# Recognizing an exposed β-sheet: a minibinder against a DUF6318 protein

An exposed β-sheet poses two chemical problems. Its edge presents backbone groups that need precisely aligned partners, while its face mixes nonpolar side chains with polar ones that are costly to take out of water. Here a 63-residue minibinder meets such a surface on a DUF6318 domain-containing protein from Nocardioidaceae. All structures and effects on binding are computed rather than measured.

Target sequence: MRSLRAAVGASAAALLLLAGCGGDPDPGDPSSTWTPTGTPESPTSAATQAPVEPELPQAATKATEDGARAFIGYYWELINYVQVTGDVKELKRLSSTTCGGCQRAISAVETLYRDGGHAEGGQYQLKIDQIGEVKTASNSLYGVQAQIEVRNDEQLITRPDGATETSAPKSSRFNIYATWTGRVWRIDILEPR

Starting binder: MSLEDRGYSLESMRRIVRIARRIMEEEGLDKPEPIILPDGFEQEFPALPNESDEEFVRRYRRR

Predicted complex (target, then binder):
């Protein structure tokens, strides 16, 4: 009498919001000392504190390169909030429907939380490697492109059936285009580089 | 109020973003120079049929 059940609950789909093709993790390179563009947040004690939705910084209300920089920082803080709450409302509002990377990330979070799962950790730190304006002479189009690196902490995903999975810390690089819509910034392009 | 409502295609903007990245990587600039497009740039400097991004960048840089 022997029933070995090799139950492979094998959807190894770690909820990595921005796991685009080509984003291999960078190992800890000694020359890769990270200095985040923004101020690092406090330690990860998510189990004892309710997440707080980040507020749009005043700088991000301006149609300038510095405003776009502040907006991109805010966008990643919003991603950090969304991952642990499932509240995608503001992330959707600030993401173009044609932004494939944005929509894949939003859809992944929606699916996890709708089905009764959740995620813990996985918090991103952002480094903007390059940012510059892309606009028309008349300003009928105004926006910025940016090349960024993000590093996320270990993520614990609890699936709807109660199973847990961990995802290792990962570094990823992206190209971004943010458009000034006349009222707010919006991400129109978010693609692995 | 989409990019298309303003007369810009998403594909062209993706190309311009890749151009800026390539210029920075090839020239080693600490930050990119602003890319200022002419109004109506898709009509004045359209991509050629079957043009790769690399071919487009070469042609754009020679203008």
């Amino acid at each position: 009498m022997r029933s070995l059940r090799a139950a492979v609950g094998a959807s190894a789909a770690a909820l990595l919001l921005l796991a685009g093709c080509g984003g291999d993790p960078d190992p800890g390179d000694p020359s890769s000392t990270w200095t985040p563009t923004g101020t690092p947040e406090s330690p990860t004690s998510a189990a004892t504190q309710a997440p707080v939705e980040p507020e749009l910084p005043q700088a991000a209300t301006k149609a300038t390169e510095d405003g776009a920089r502040a907006f991109i920082g805010y966008y990643w803080e919003l991603i950090n909030y969304v991952q642990v709450t499932g509240d995608v409302k503001e992330l959707k509002r600030l993401s173009s429907t044609t932004c494939g990377g944005c929509q894949r990330a939003i859809s992944a979070v929606e699916t996890l939380y709708r089905d009764g799962g959740h995620a813990e950790g996985g918090q991103y730190q952002l480094k903007i490697d390059q940012i510059g304006e892309v606009k028309t002479a008349s300003n009928s189009l105004y926006g910025v492109q940016a090349q960024i690196e993000v590093r996320n902490d270990e993520q614990l995903i609890t699936r709807p059936d109660g199973a847990t999975e961990t995802s290792a810390p990962k570094s990823s690089r992206f190209n971004i285009y943010a458009t000034w819509t006349g009222r707010v910034w919006r991400i129109d392009i978010l693609e692995p580089r | 109020m989409s990019l298309e409502d303003r007369g810009y295609s998403l594909e062209s903007m993706r190309r311009i973003v890749r151009i800026a990245r390539r210029i920075m990587e090839e020239e080693g600039l600490d930050k990119p120079e602003p890319i200022i497009l002419p109004d109506g740039f898709e009509q004045e400097f359209p991509a050629l049929p079957n043009e790769s991004d690399e071919e487009f960048v070469r042609r754009y840089r020679r203008r």

The binder pairs a short strand with the target's E133–A137 segment and lays its first helix across the sheet. Each mutant is compared with the baseline, the best design so far.

## 1. D to W at position 39

Binder loop residue D39 rests against target S138 and hydrogen-bonds to both its backbone and its side chain. With tryptophan, predicted binding is reduced. No reliable bound arrangement emerges, but a bulky indole probably cannot replace a compact hydrogen-bond acceptor.

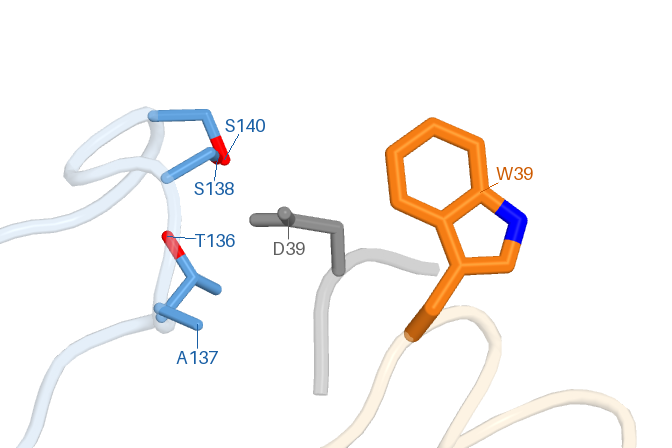
D to W at position 39, with the old side chain gray, the new one orange, and target T136, A137, S138 and S140 blue. The close-ups each come from a single predicted structure, whose polar contacts are dashed; the description keeps to bonds found in a majority of the models.

## 2. L to N at position 3

L3, in the binder's opening loop, lies against target D188. The asparagine mutant underperforms in silico, and its placement is uncertain. The polar amide may be harder to strip of water than leucine's hydrocarbon.

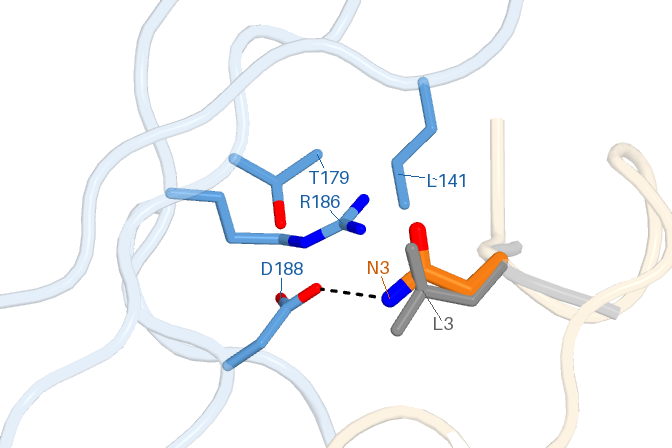
L to N at position 3, near target L141, T179, R186 and D188.

## 3. Y to F at position 8

In the same loop, Y8 hydrogen-bonds to target S140 and touches L141. Predicted binding is essentially unchanged by phenylalanine, and the mutation is not kept. The ring retains L141 and adds T136, while binder V17 reaches target N175. These contacts may offset the lost hydrogen bond.

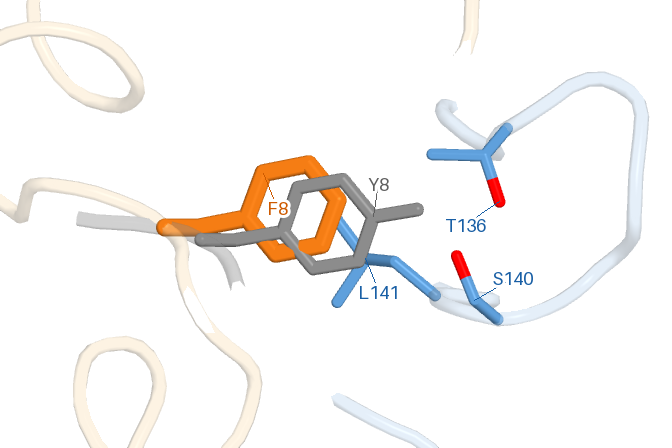
Y to F at position 8, beside target T136, S140 and L141.

## 4. I to R at position 35

Binder strand residue I35 pairs its backbone with target E133 and K135 and leans on V134. Arginine reduces predicted binding. The complex cannot be modelled with confidence; a charge beside nonpolar V134 is a plausible cause.

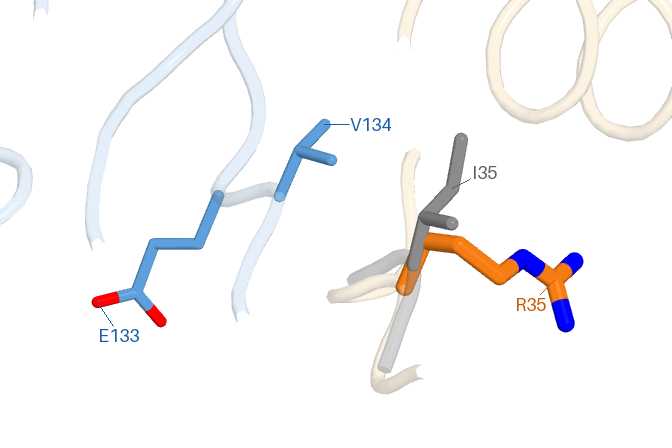
I to R at position 35, opposite target E133 and V134.

## 5. A to S at position 20

A20, in the first helix, contacts target Q145. The serine mutant performs about as well in silico and is not adopted. Serine only grazes Q145. Binder L3 gains target L141, but the binder-to-target contacts Y8–S140, M13–L141 and V17–Y177 disappear, apparently at little net cost.

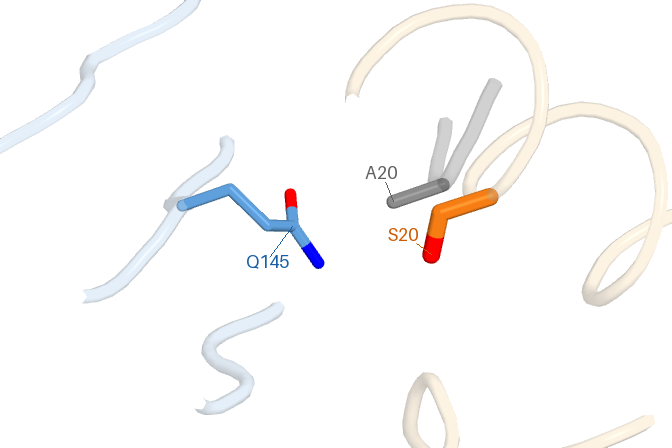
A to S at position 20, next to target Q145.

## 6. L to V at position 3

Valine shortens the loop side chain that meets target D188. Predicted binding holds steady, so leucine stays. V3 touches target T179 as well as D188. Together with the asparagine result, this suggests that nonpolar character matters more here than exact shape.

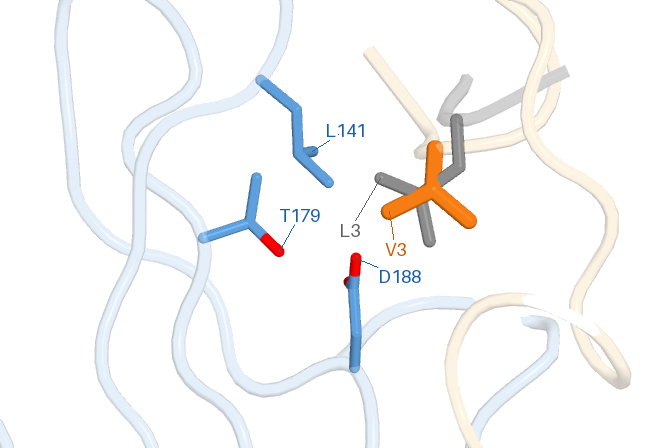
L to V at position 3, with target L141, T179 and D188.

## 7. L to K at position 10

L10, early in the first helix, sits against target T98. Lysine underperforms in silico and yields no dependable binding geometry. Poorer packing or the cost of partly burying a charge could be responsible.

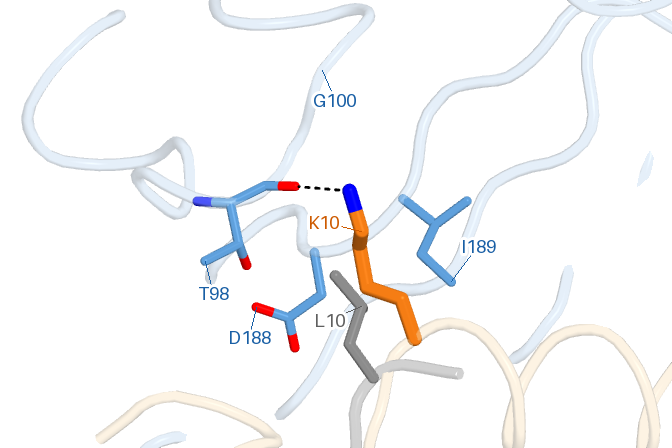
L to K at position 10, near target T98, G100, D188 and I189.

## 8. M to F at position 24

Farther along that helix, M24 contacts target Q130. Predicted binding is greatly improved, and the mutant becomes the baseline. F24 spans target Q130, G132, V134 and Q145. Glycine has no side chain, so G132 probably leaves room for a flat ring to settle against the sheet. Elsewhere, binder V17 trades target Q145 for I189, and binder R21 and E25 reach target N175 and Q147, respectively.

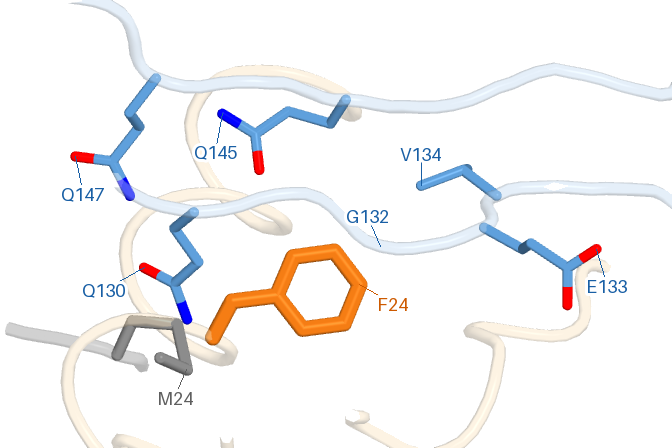
M to F at position 24, among target Q130, G132, V134 and Q145.

## 9. D to N at position 39

Asparagine keeps the shape but removes the charge of D39, the partner of target S138. This mutant underperforms the baseline in silico. N39 still hydrogen-bonds to the serine side chain but loses the backbone bond and the packing. Since tryptophan also falls short, the site seems to favor a small carboxylate.

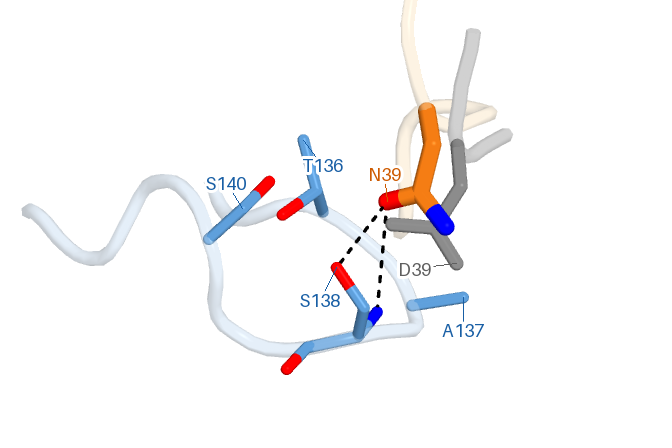
D to N at position 39, beside target T136, A137, S138 and S140.

## 10. E to Q at position 25

Helix residue E25 rests on target Q147. Glutamine leaves predicted binding about the same, and the baseline stands. The amide keeps the contact and adds a hydrogen bond to Q147, which may merely replace one to water.

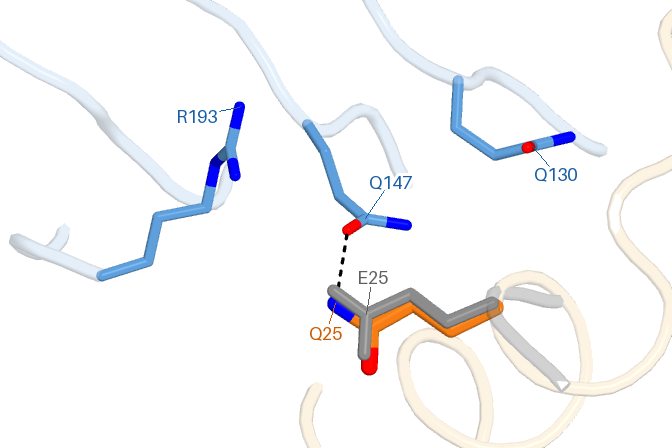
E to Q at position 25, with target Q130, Q147 and R193.

## 11. R to Y at position 14

R14, in the first helix, touches target I189 and forms a salt bridge with E191. The tyrosine mutant roughly matches the baseline in silico and is not retained. Its ring contacts both residues, so packing may substitute for the ion pair. Binder R21 also approaches the similarly charged target R193.

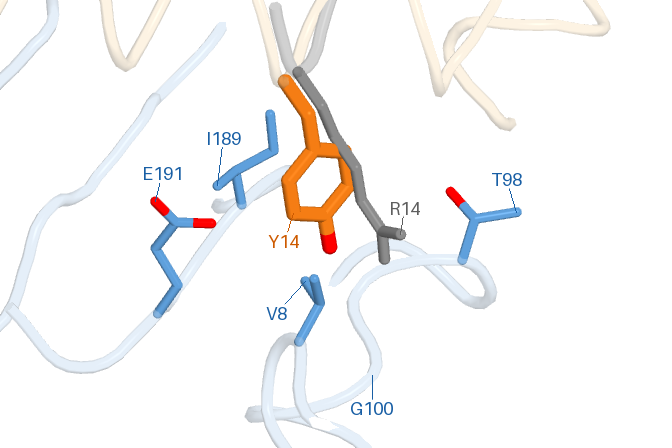
R to Y at position 14, near target T98, I189 and E191.

## 12. I to M at position 35

Methionine replaces the branched strand residue lying against target V134. Predicted binding is effectively unchanged, and isoleucine remains. M35 preserves that contact and the backbone pairing, though binder R21 loses target N175. Unlike arginine, a second nonpolar side chain appears compatible with this edge.

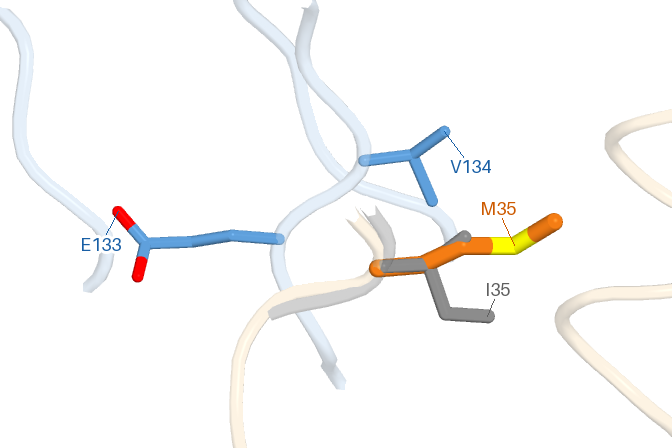
I to M at position 35, opposite target E133 and V134.

## 13. P to K at position 46

P46 lies in the binder's second helix, without persistent target contact. The lysine mutant outperforms the baseline in silico by a wide margin and replaces it, carrying F24 along.

K46 makes no lasting contact either. Binder K31 gains a salt bridge with target E65, binder R21 nears positive target R193, and the binder-to-target contacts R14–I189, R21–N175 and F24–Q145 lapse. These shifts do not explain so large a gain. Proline lacks the backbone NH used in helical hydrogen bonds, so replacing it may steady the binder's fold.

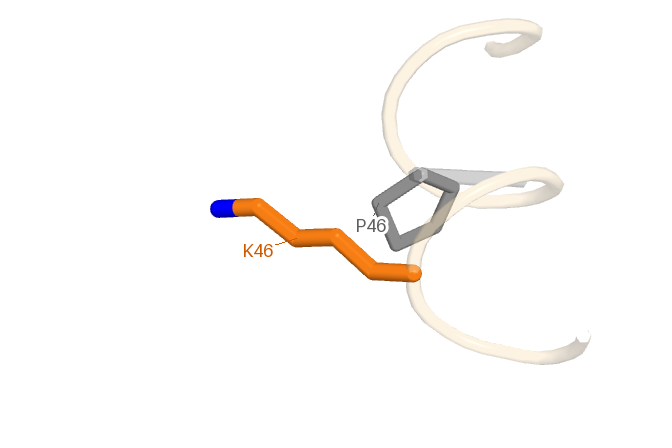
P to K at position 46, with no target residue close enough to be drawn.

## 14. F to L at position 24

F24 now covers target Q130, G132 and V134. Predicted binding is reduced with leucine, which touches Q130 and Q145 instead. Binder L37 picks up target V134, but three binder-to-target links vanish: V17–I189 packing, the L29–Q130 backbone hydrogen bond and the K31–E65 salt bridge. As with methionine, hydrophobicity without a ring seems insufficient.

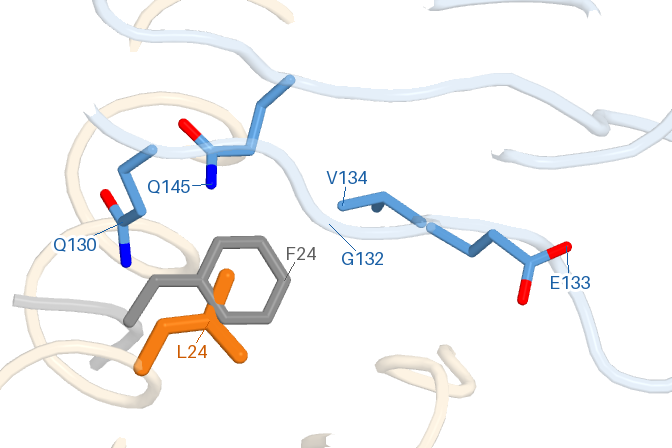
F to L at position 24, among target Q130, G132, V134 and Q145.

## 15. F to H at position 24

Histidine puts a smaller, polar ring in place of the phenyl over target Q130, G132 and V134. The mutant underperforms sharply in silico. H24 keeps Q130 and G132 and hydrogen-bonds to Q145, but misses V134. Binder V17 and L29 again lose target I189 and Q130. The new hydrogen bond apparently cannot repay the lost nonpolar contact.

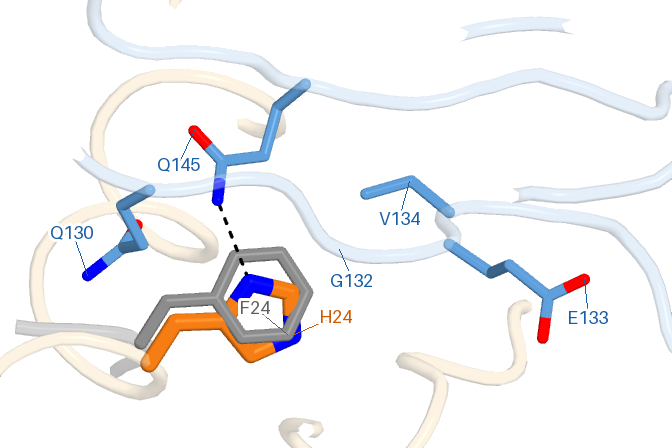
F to H at position 24, with target Q130, G132, V134 and Q145.

## 16. M to I at position 13

M13, in the first helix, lies against target L141 and Y177. Isoleucine makes little difference to predicted binding and is not carried forward. I13 keeps only Y177. Other shifts may cancel out: among them, binder R6 gains a hydrogen bond to target T179 and binder F24 regains target Q145, while binder K31 loses its bridge to target E65.

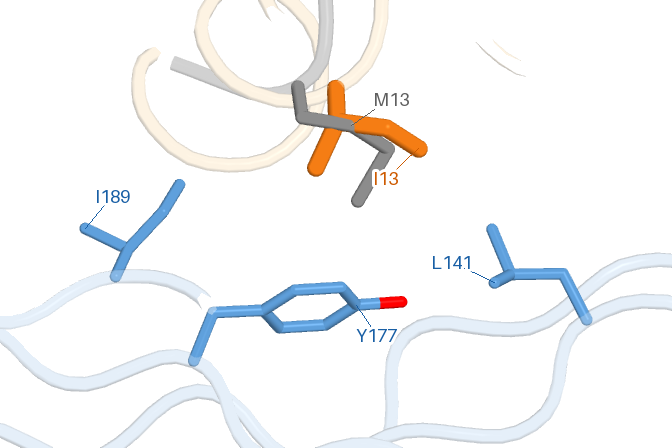
M to I at position 13, near target L141, Y177 and I189.

## 17. F to K at position 24

Lysine substitutes a flexible, charged chain for the ring covering target Q130, G132 and V134. Predicted binding is greatly reduced. K24 reaches only Q130, and the same three links lost with leucine disappear, despite new packing by binder L3, V17 and L37. As with histidine, a polar group is probably ill suited to this patch.

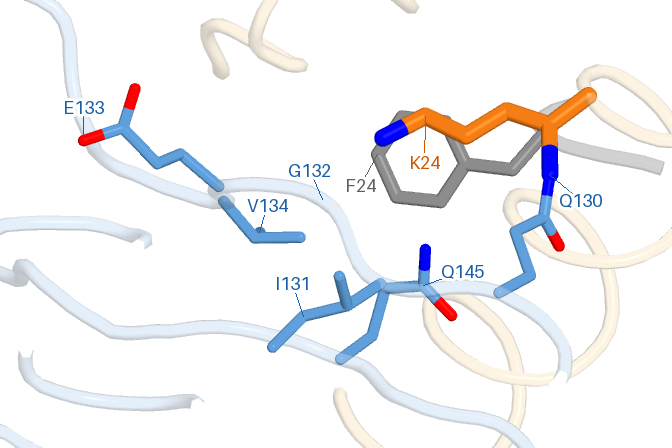
F to K at position 24, beside target Q130, G132, V134 and Q145.

## What this target wants from a binder

The best design combines M to F at position 24 with P to K at position 46. It far outperforms the starting binder in silico, and its interface is predicted with confidence.

Final binder: MSLEDRGYSLESMRRIVRIARRIFEEEGLDKPEPIILPDGFEQEFKALPNESDEEFVRRYRRR

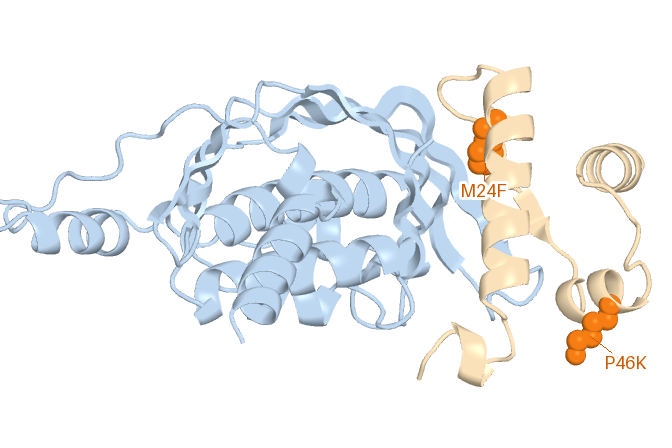
The final complex, with the target pale blue, the binder pale orange and the side chains that differ from the start as orange spheres.

Along the sheet's edge, the predictions favor backbone pairing through binder positions 35 and 37, a nonpolar side chain at 35 against target V134, and aspartate at 39 to hold target S138. On the sheet's face, they favor phenylalanine at 24 over target Q130, G132 and V134. They also prefer leucine or valine at 3, leucine over lysine at 10 and, away from the interface, lysine over proline at 46.

Binder positions 8, 13, 14, 20 and 25 each accept the one alternative tried, without clear predicted gain. The predictions argue against aliphatic and especially polar replacements for F24, positive charge at 10 or 35, asparagine at 3, and loss of the carboxylate at 39.